Engineer: The target is pyridoxamine 5'-phosphate oxidase from Novispirillum itersonii: MSDLPAIRPPILPLSDAVLSFIASCGSIRLASRTAAFRPIAARGLSVVVADRSSGLLRVCVSTPGCRPLLEAVQDSGTLAVALSQPLTHRSLQIKGRDAVLTGIQPEDRDQIDRLRRIMALDLRELGYDTSLTDSFWKAAEDPLTGITFTAAALFDQTPGPAAGSAIDGRTGPSLP

The starting nanobody, numbered sequentially along its chain, is: EVQLVESGGGLVQAGGSLRLSCVASGIILSLHAMAWYRQPPGNERDWVATIYRSSTFYADSVKGRFTVSRDNAKNTLYLQMNSLEPEDTATYYCWDFSKMIWGQGTLVTVSS

Predicted structure:
């Protein structure tokens, strides 16, 4: 009966709708852990698709600003990415595996610029001065590092009854 | 104490090939995420390739033409560059993501 090998979970296919949601999220929070299981968190500047056919995503971070996170990723290969739209509170967690430090490409910087504009619009709609995030976006002027990882699981984190539920990558997180 | 020394750069005709080396001392290269970057004249340094354990990653502009590899016994990182184009002209650097250090660079010039 059982000659089943231990296998890695299949690559999680991500629909255009989920990728569009990911690309619209101006709030990006990252978590990893050291080999001693000490948690490390940081803020991300962007998320892009690194290779759709391989299920690879890349987050972009300030190298000097996120050094403890980068060390933890190298130590454990783990990464969790929490994404949200500030205006709508729609939220998604991506559990990543096989995370590796890479560089970035022009599309990563283009996405940083896009998210800065999205955040400014969201803050204005919420009634805030859009300059409130200027010091955060100055991190994009630092040297930048990419973290390239396989999306292994998605969880709906939009507040409400479905919060914390696994989702299959075809539809995005719940509406609030 | 940690040093990365690149070599193998030179002048090559378009369509040609070249292999770069980066010899590491003061680290065990295979335990670190290592990368090649390049700086075209008058431009910023651009990421080229990363290797960590059995995984390799490439910038879109070099996929299918460049291969990053290492030789653990020699503590050396390689970049095999095939089908070179004039746009590949740059100073090439190796980078250690763990130590956040650069090598001195090696110049590659691709003539048309």
């Amino acid at each position: 009966m059982s000659d089943l090998p231990a296998i890695r979970p299949p690559i999680l296919p991500l629909s255009d709708a989920v990728l569009s949601f990911i690309a619209s999220c101006g709030s990006i929070r990252l978590a990893s852990r050291t080999a001693a299981f000490r948690p490390i968190a940081a803020r991300g500047l962007s998320v892009v698709v690194a290779d759709r056919s391989s299920g690879l995503l890349r987050v972009c971070v300030s190298t000097p600003g996120c050094r403890p996170l980068l060390e933890a990723v190298q130590d454990s290969g783990t990464l969790a990415v929490a994404l949200s739209q500030p205006l709508t509170h729609r939220s998604l967690q991506i559990k990543g595996r096989d995370a590796v430090l890479t560089g970035i490409q022009p599309e990563d910087r283009d996405q940083i610029d896009r998210l800065r504009r999205i955040m400014a619009l969201d803050l204005r709609e919420l009634g805030y001065d859009t300059s409130l995030t200027d010091s955060f976006w100055k991190a994009a002027e630092d040297p930048l590092t990419g973290i390239t990882f396989t999306a292994a699981a998605l969880f709906d984190q939009t507040p409400g009854p479905a919060a914390g539920s696994a989702i299959d990558g075809r539809t995005g997180p719940s509406l609030p | 104490e940690v040093q990365l020394v690149e070599s193998g750069g030179g002048l090559v005709q378009a369509g040609g090939s070249l292999r770069l080396s980066c010899v590491a001392s003061g680290i065990i290269l295979s335990l670190h995420a290592m990368a090649w970057y390049r700086q075209p004249p008058g431009n910023e340094r651009d990421w080229v390739a990363t290797i960590y354990r059995s995984s390799t990653f490439y910038a879109d502009s070099v996929k299918g033409r460049f291969t990053v590899s290492r030789d653990n016994a020699k503590n050396t990182l390689y970049l095999q560059m095939n089908s070179l184009e004039p746009e590949d002209t740059a100073t090439y650097y190796c980078w250690d993501f763990s130590k956040m250090i650069w090598g001195q660079g090696t110049l590659v010039t691709v003539s048309s």

Every structure and binding outcome here is predicted rather than measured.

What happens when the binder's CDR3 takes the mutation phenylalanine 97 to tyrosine?

Analyst: Predicted affinity decreases, so Phe97 stays. Its ring rests against the target's Leu101, Thr102 and Thr145, whereas the tyrosine variant cannot be placed reliably. The added hydroxyl may be hard to accommodate there.

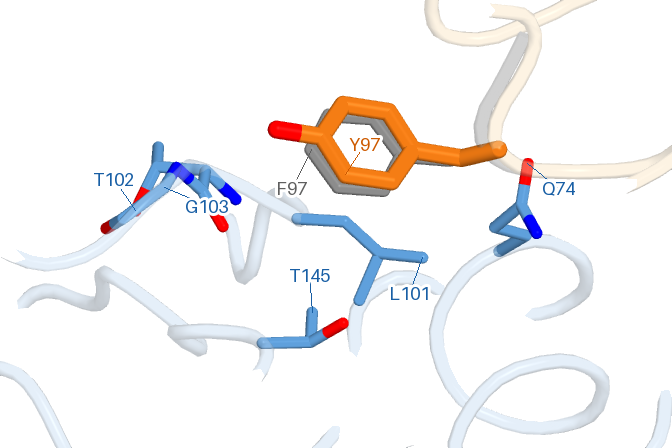
Phenylalanine 97 to tyrosine, with the old side chain gray, the new one orange and target residues, including Leu101, Thr102 and Thr145, blue. Each close-up shows one of several predicted models, with close polar atoms joined by dashes; the text counts only contacts that most of the models share.

Engineer: What about threonine 50 to leucine, in CDR2?

Analyst: The modelled interaction gets much weaker, and the mutation is dropped. Thr50 sits against the target's Thr102, and with leucine no dependable binding arrangement emerges. The larger side chain plausibly lacks room.

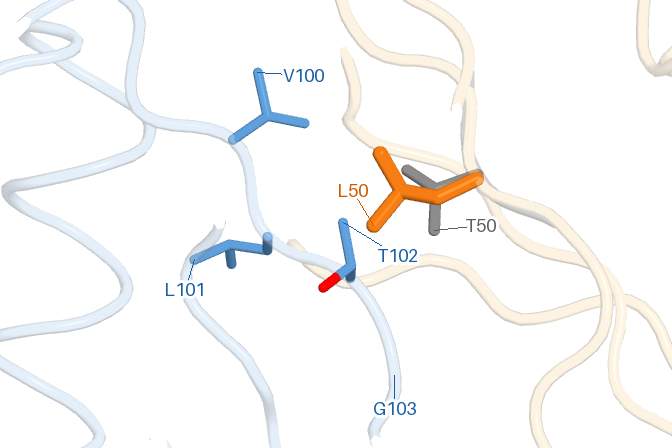
Threonine 50 to leucine, overlaid on the earlier design's pose, with target residues Val100 through Gly103.

Engineer: And phenylalanine 57 to alanine, in the same loop?

Analyst: That is predicted to impair binding severely, so Phe57 remains. It covers the target's Leu56, Val100, Thr102 and Thr148, all on strands. The alanine variant's placement is uncertain, but a methyl group probably cannot cover that surface.

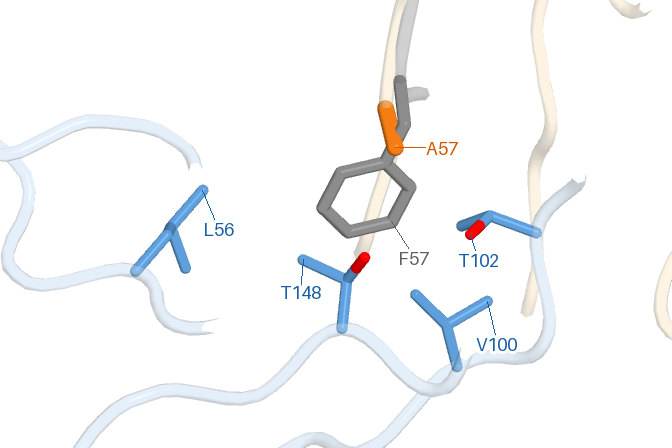
Phenylalanine 57 to alanine, with the target's Leu56, Val100, Thr102 and Thr148.

Engineer: How does tyrosine 52 to phenylalanine, also in CDR2, fare?

Analyst: Predicted affinity increases, and this becomes the parent sequence. Tyr52 contacts the target's Val100 and hydrogen-bonds to the backbone of its Gln74. Phenylalanine keeps the Val100 contact and gives up the bond, which may not have repaid the cost of stripping water from the hydroxyl.

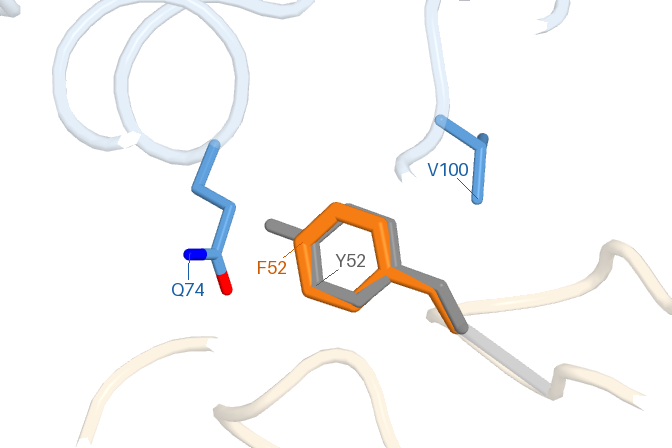
Tyrosine 52 to phenylalanine, with the target's Gln74 and Val100.

Engineer: What does leucine 29 to valine do in CDR1?

Analyst: Predicted affinity is about the same, so the parent sequence stands. Neither residue makes lasting contact with the target. Elsewhere, the binder's Phe57 loses contact with the target's Leu56, at no evident cost.

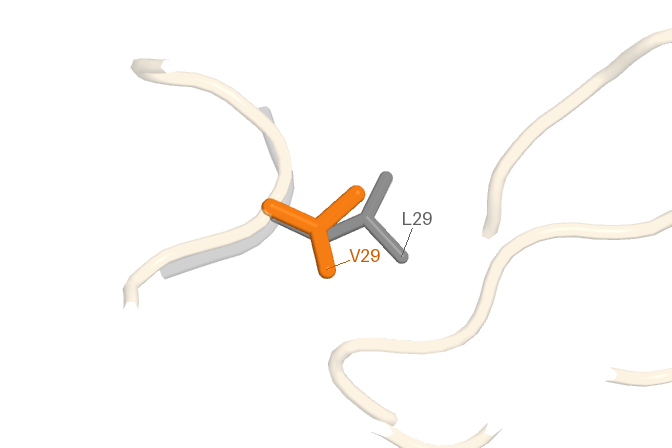
Leucine 29 to valine, with no target residue near enough to draw.

Engineer: And serine 98 to lysine, in CDR3?

Analyst: The modelled interaction gets stronger, and Lys98 joins the parent sequence. Serine hydrogen-bonds to Gln74, on a target helix, while lysine only grazes it. These contacts do not explain the gain.

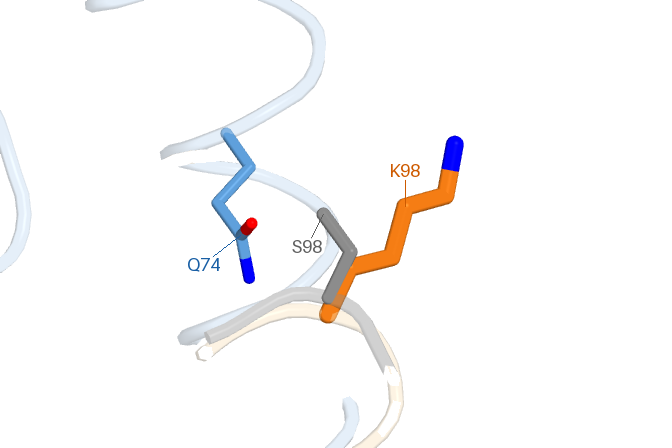
Serine 98 to lysine, with the target's Gln74.

Engineer: What comes of phenylalanine 57 to tyrosine?

Analyst: It is predicted to impair binding and is not kept. Tyrosine still meets the target's Val100, Thr102 and Thr148 but loses Leu56, while the binder's Lys98 gains a backbone hydrogen bond to the target's Gln74. Losing Leu56 is harmless in the trial at position 29, so the likelier problem is a polar hydroxyl on this partly hydrophobic patch.

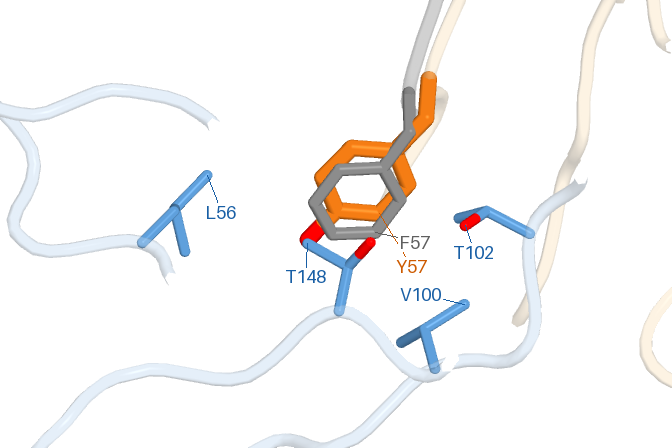
Phenylalanine 57 to tyrosine, with the target's Leu56, Val100, Thr102 and Thr148.

Engineer: How about phenylalanine 97 to leucine?

Analyst: Predicted affinity decreases sharply, and Phe97 is retained. Its packing against the target's Leu101, Thr102 and Thr145 gives way to a complex too uncertain to interpret. Taken with the tyrosine result, this suggests the site needs a flat, nonpolar ring, and hydrophobicity alone is insufficient.

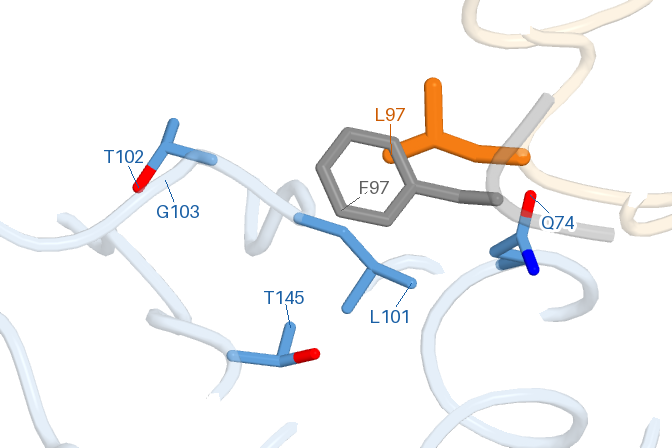
Phenylalanine 97 to leucine, with target residues including Leu101, Thr102 and Thr145.

Engineer: What follows from alanine 33 to threonine, in CDR1?

Analyst: This mutation is predicted to improve binding and is carried forward. In the parent sequence, Ala33 only brushes the target's Gln74. Threonine also reaches lightly to Val100 and Leu101, and the binder's Lys98 gains a backbone hydrogen bond to Gln74. The slightly larger side chain may fill a gap and help seat CDR3.

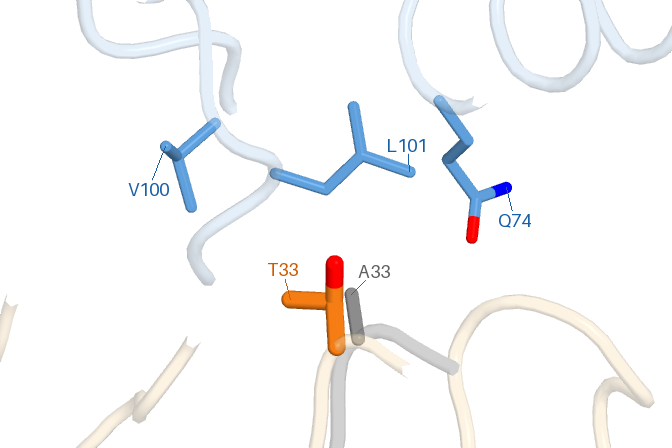
Alanine 33 to threonine, with the target's Gln74, Val100 and Leu101.

Engineer: And tyrosine 58 to leucine, in CDR2?

Analyst: The modelled interaction is about as strong as before, so Tyr58 stays. Its glancing contact with the target's Gln105 disappears, as does the contact between the binder's Phe57 and the target's Leu56. Neither appears essential.

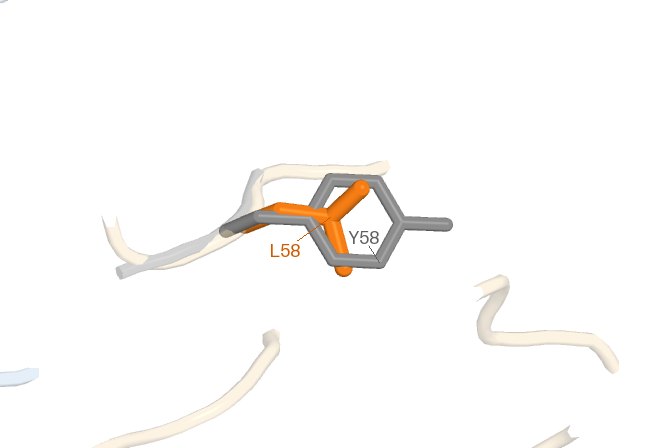
Tyrosine 58 to leucine, with no target residue close enough to show.

Engineer: What is the effect of threonine 50 to aspartate?

Analyst: Predicted affinity decreases greatly, and the parent sequence keeps Thr50. Threonine lies against the target's Thr102, while the aspartate variant finds no convincing position. Burying a charge there is probably costly, and the leucine result suggests size or shape matters too.

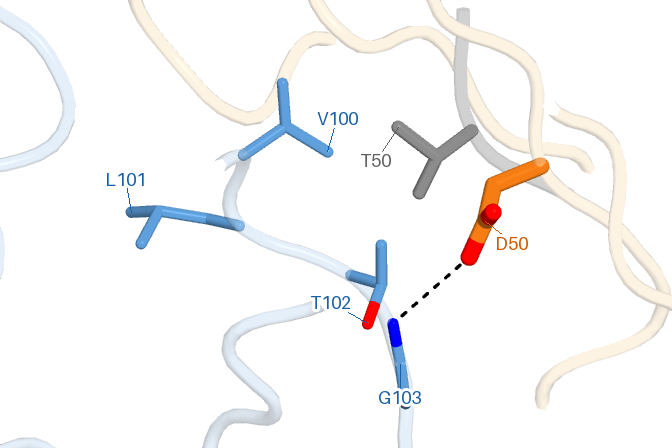
Threonine 50 to aspartate, with target residues Val100 through Gly103.

Engineer: How does threonine 56 to isoleucine, in CDR2, turn out?

Analyst: Predicted binding is essentially unchanged, and the mutation is left out. Neither side chain engages the target consistently, so the extra hydrophobic surface presumably has nothing to meet.

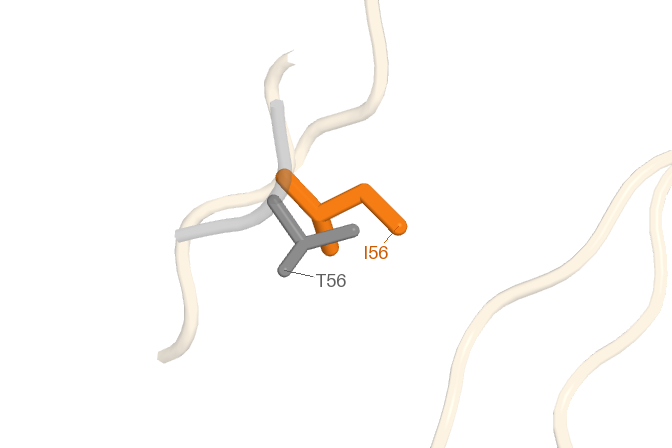
Threonine 56 to isoleucine, with no target residue within drawing range.

Engineer: What about tyrosine 58 to arginine?

Analyst: Predicted affinity holds about level, so the parent sequence is unchanged. Tyrosine skims the target's Gln105, and arginine finds no stable partner. As with leucine, the side chain here seems to matter little.

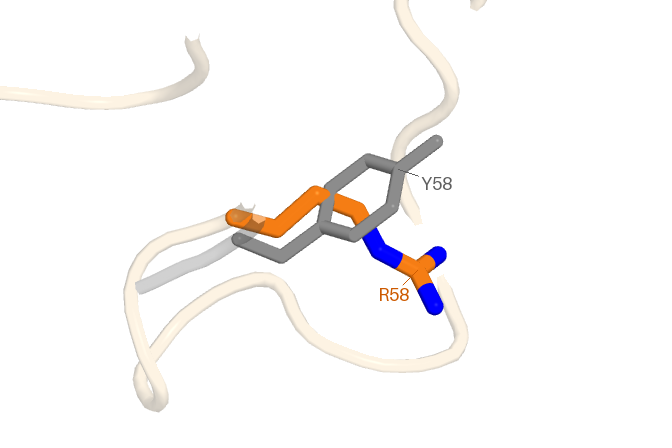
Tyrosine 58 to arginine, with no target residue near enough to appear.

Engineer: And alanine 59 to glutamine, next along CDR2?

Analyst: The modelled interaction stays much the same, and Ala59 is kept. Glutamine turns a faint contact with the target's Gln105 into fuller packing. Contact with that polar loop residue may simply be worth little.

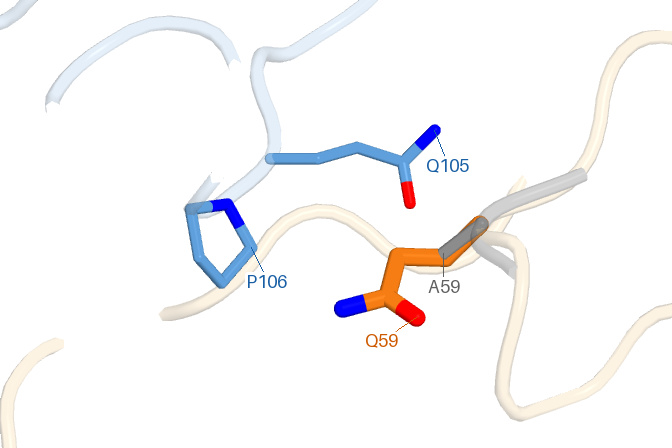
Alanine 59 to glutamine, with the target's Gln105 and Pro106.

Engineer: What does phenylalanine 57 to asparagine do?

Analyst: The modelled interaction gets weaker, so Phe57 stays. Asparagine keeps contact with the target's Thr102 but loses Leu56, Val100 and Thr148, and the binder's Phe52 also comes away from Val100. A small polar side chain seems unable to cover the patch or support the neighbouring ring.

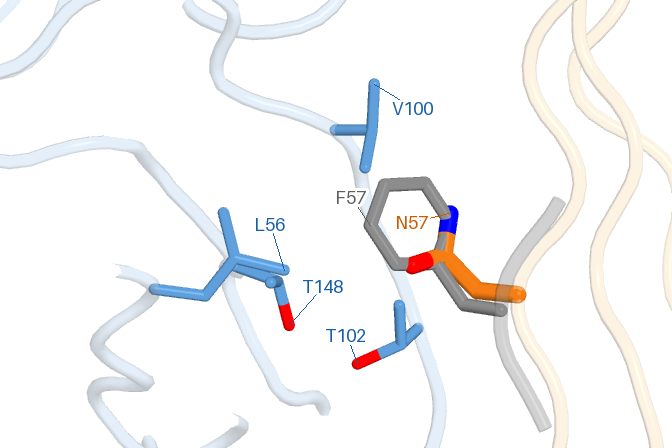
Phenylalanine 57 to asparagine, with the target's Leu56, Val100, Thr102 and Thr148.

Engineer: Which design is best overall?

Analyst: The one combining alanine 33 to threonine, tyrosine 52 to phenylalanine and serine 98 to lysine. Its predicted binding is far stronger than the starting nanobody's, and its interface is modelled with confidence. Its sequence is: EVQLVESGGGLVQAGGSLRLSCVASGIILSLHTMAWYRQPPGNERDWVATIFRSSTFYADSVKGRFTVSRDNAKNTLYLQMNSLEPEDTATYYCWDFKKMIWGQGTLVTVSS

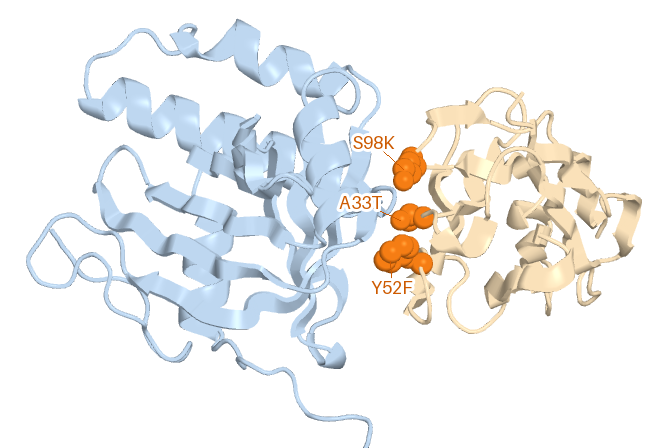
The whole final complex, with the target pale blue, the binder pale orange and the side chains that differ from the start as orange spheres.

Engineer: What does this target want from a binder?

Analyst: The predictions favor nonpolar rings over the target's strand from Val100 to Thr102. The binder's Phe57 covers Val100 and Thr102 along with Leu56 and Thr148, its Phe97 covers Leu101, Thr102 and Thr145, and its Phe52 meets Val100. Phenylalanine is preferred to tyrosine at all three positions. The predictions also favor small, neutral threonine at binder positions 33 and 50, and lysine over serine at 98, for unclear reasons.

Around that core, the backbones of the binder's Phe97 and Lys98 hydrogen-bond to the target's Gln74. The binder's Trp47 lies against target residues Thr102, Gly103 and Gln105, its Asp60 backbone bonds to Gln105, and its Met100 meets Thr63 and Arg67. Asp60 also sits near the target's like-charged Glu107, but no trial tests binder positions 47, 60 or 100.

The mutations tried at binder positions 29, 56, 58 and 59 make little predicted difference. The predictions argue against replacing the rings at 57 and 97 with smaller or more polar side chains, and against bulk or negative charge at 50.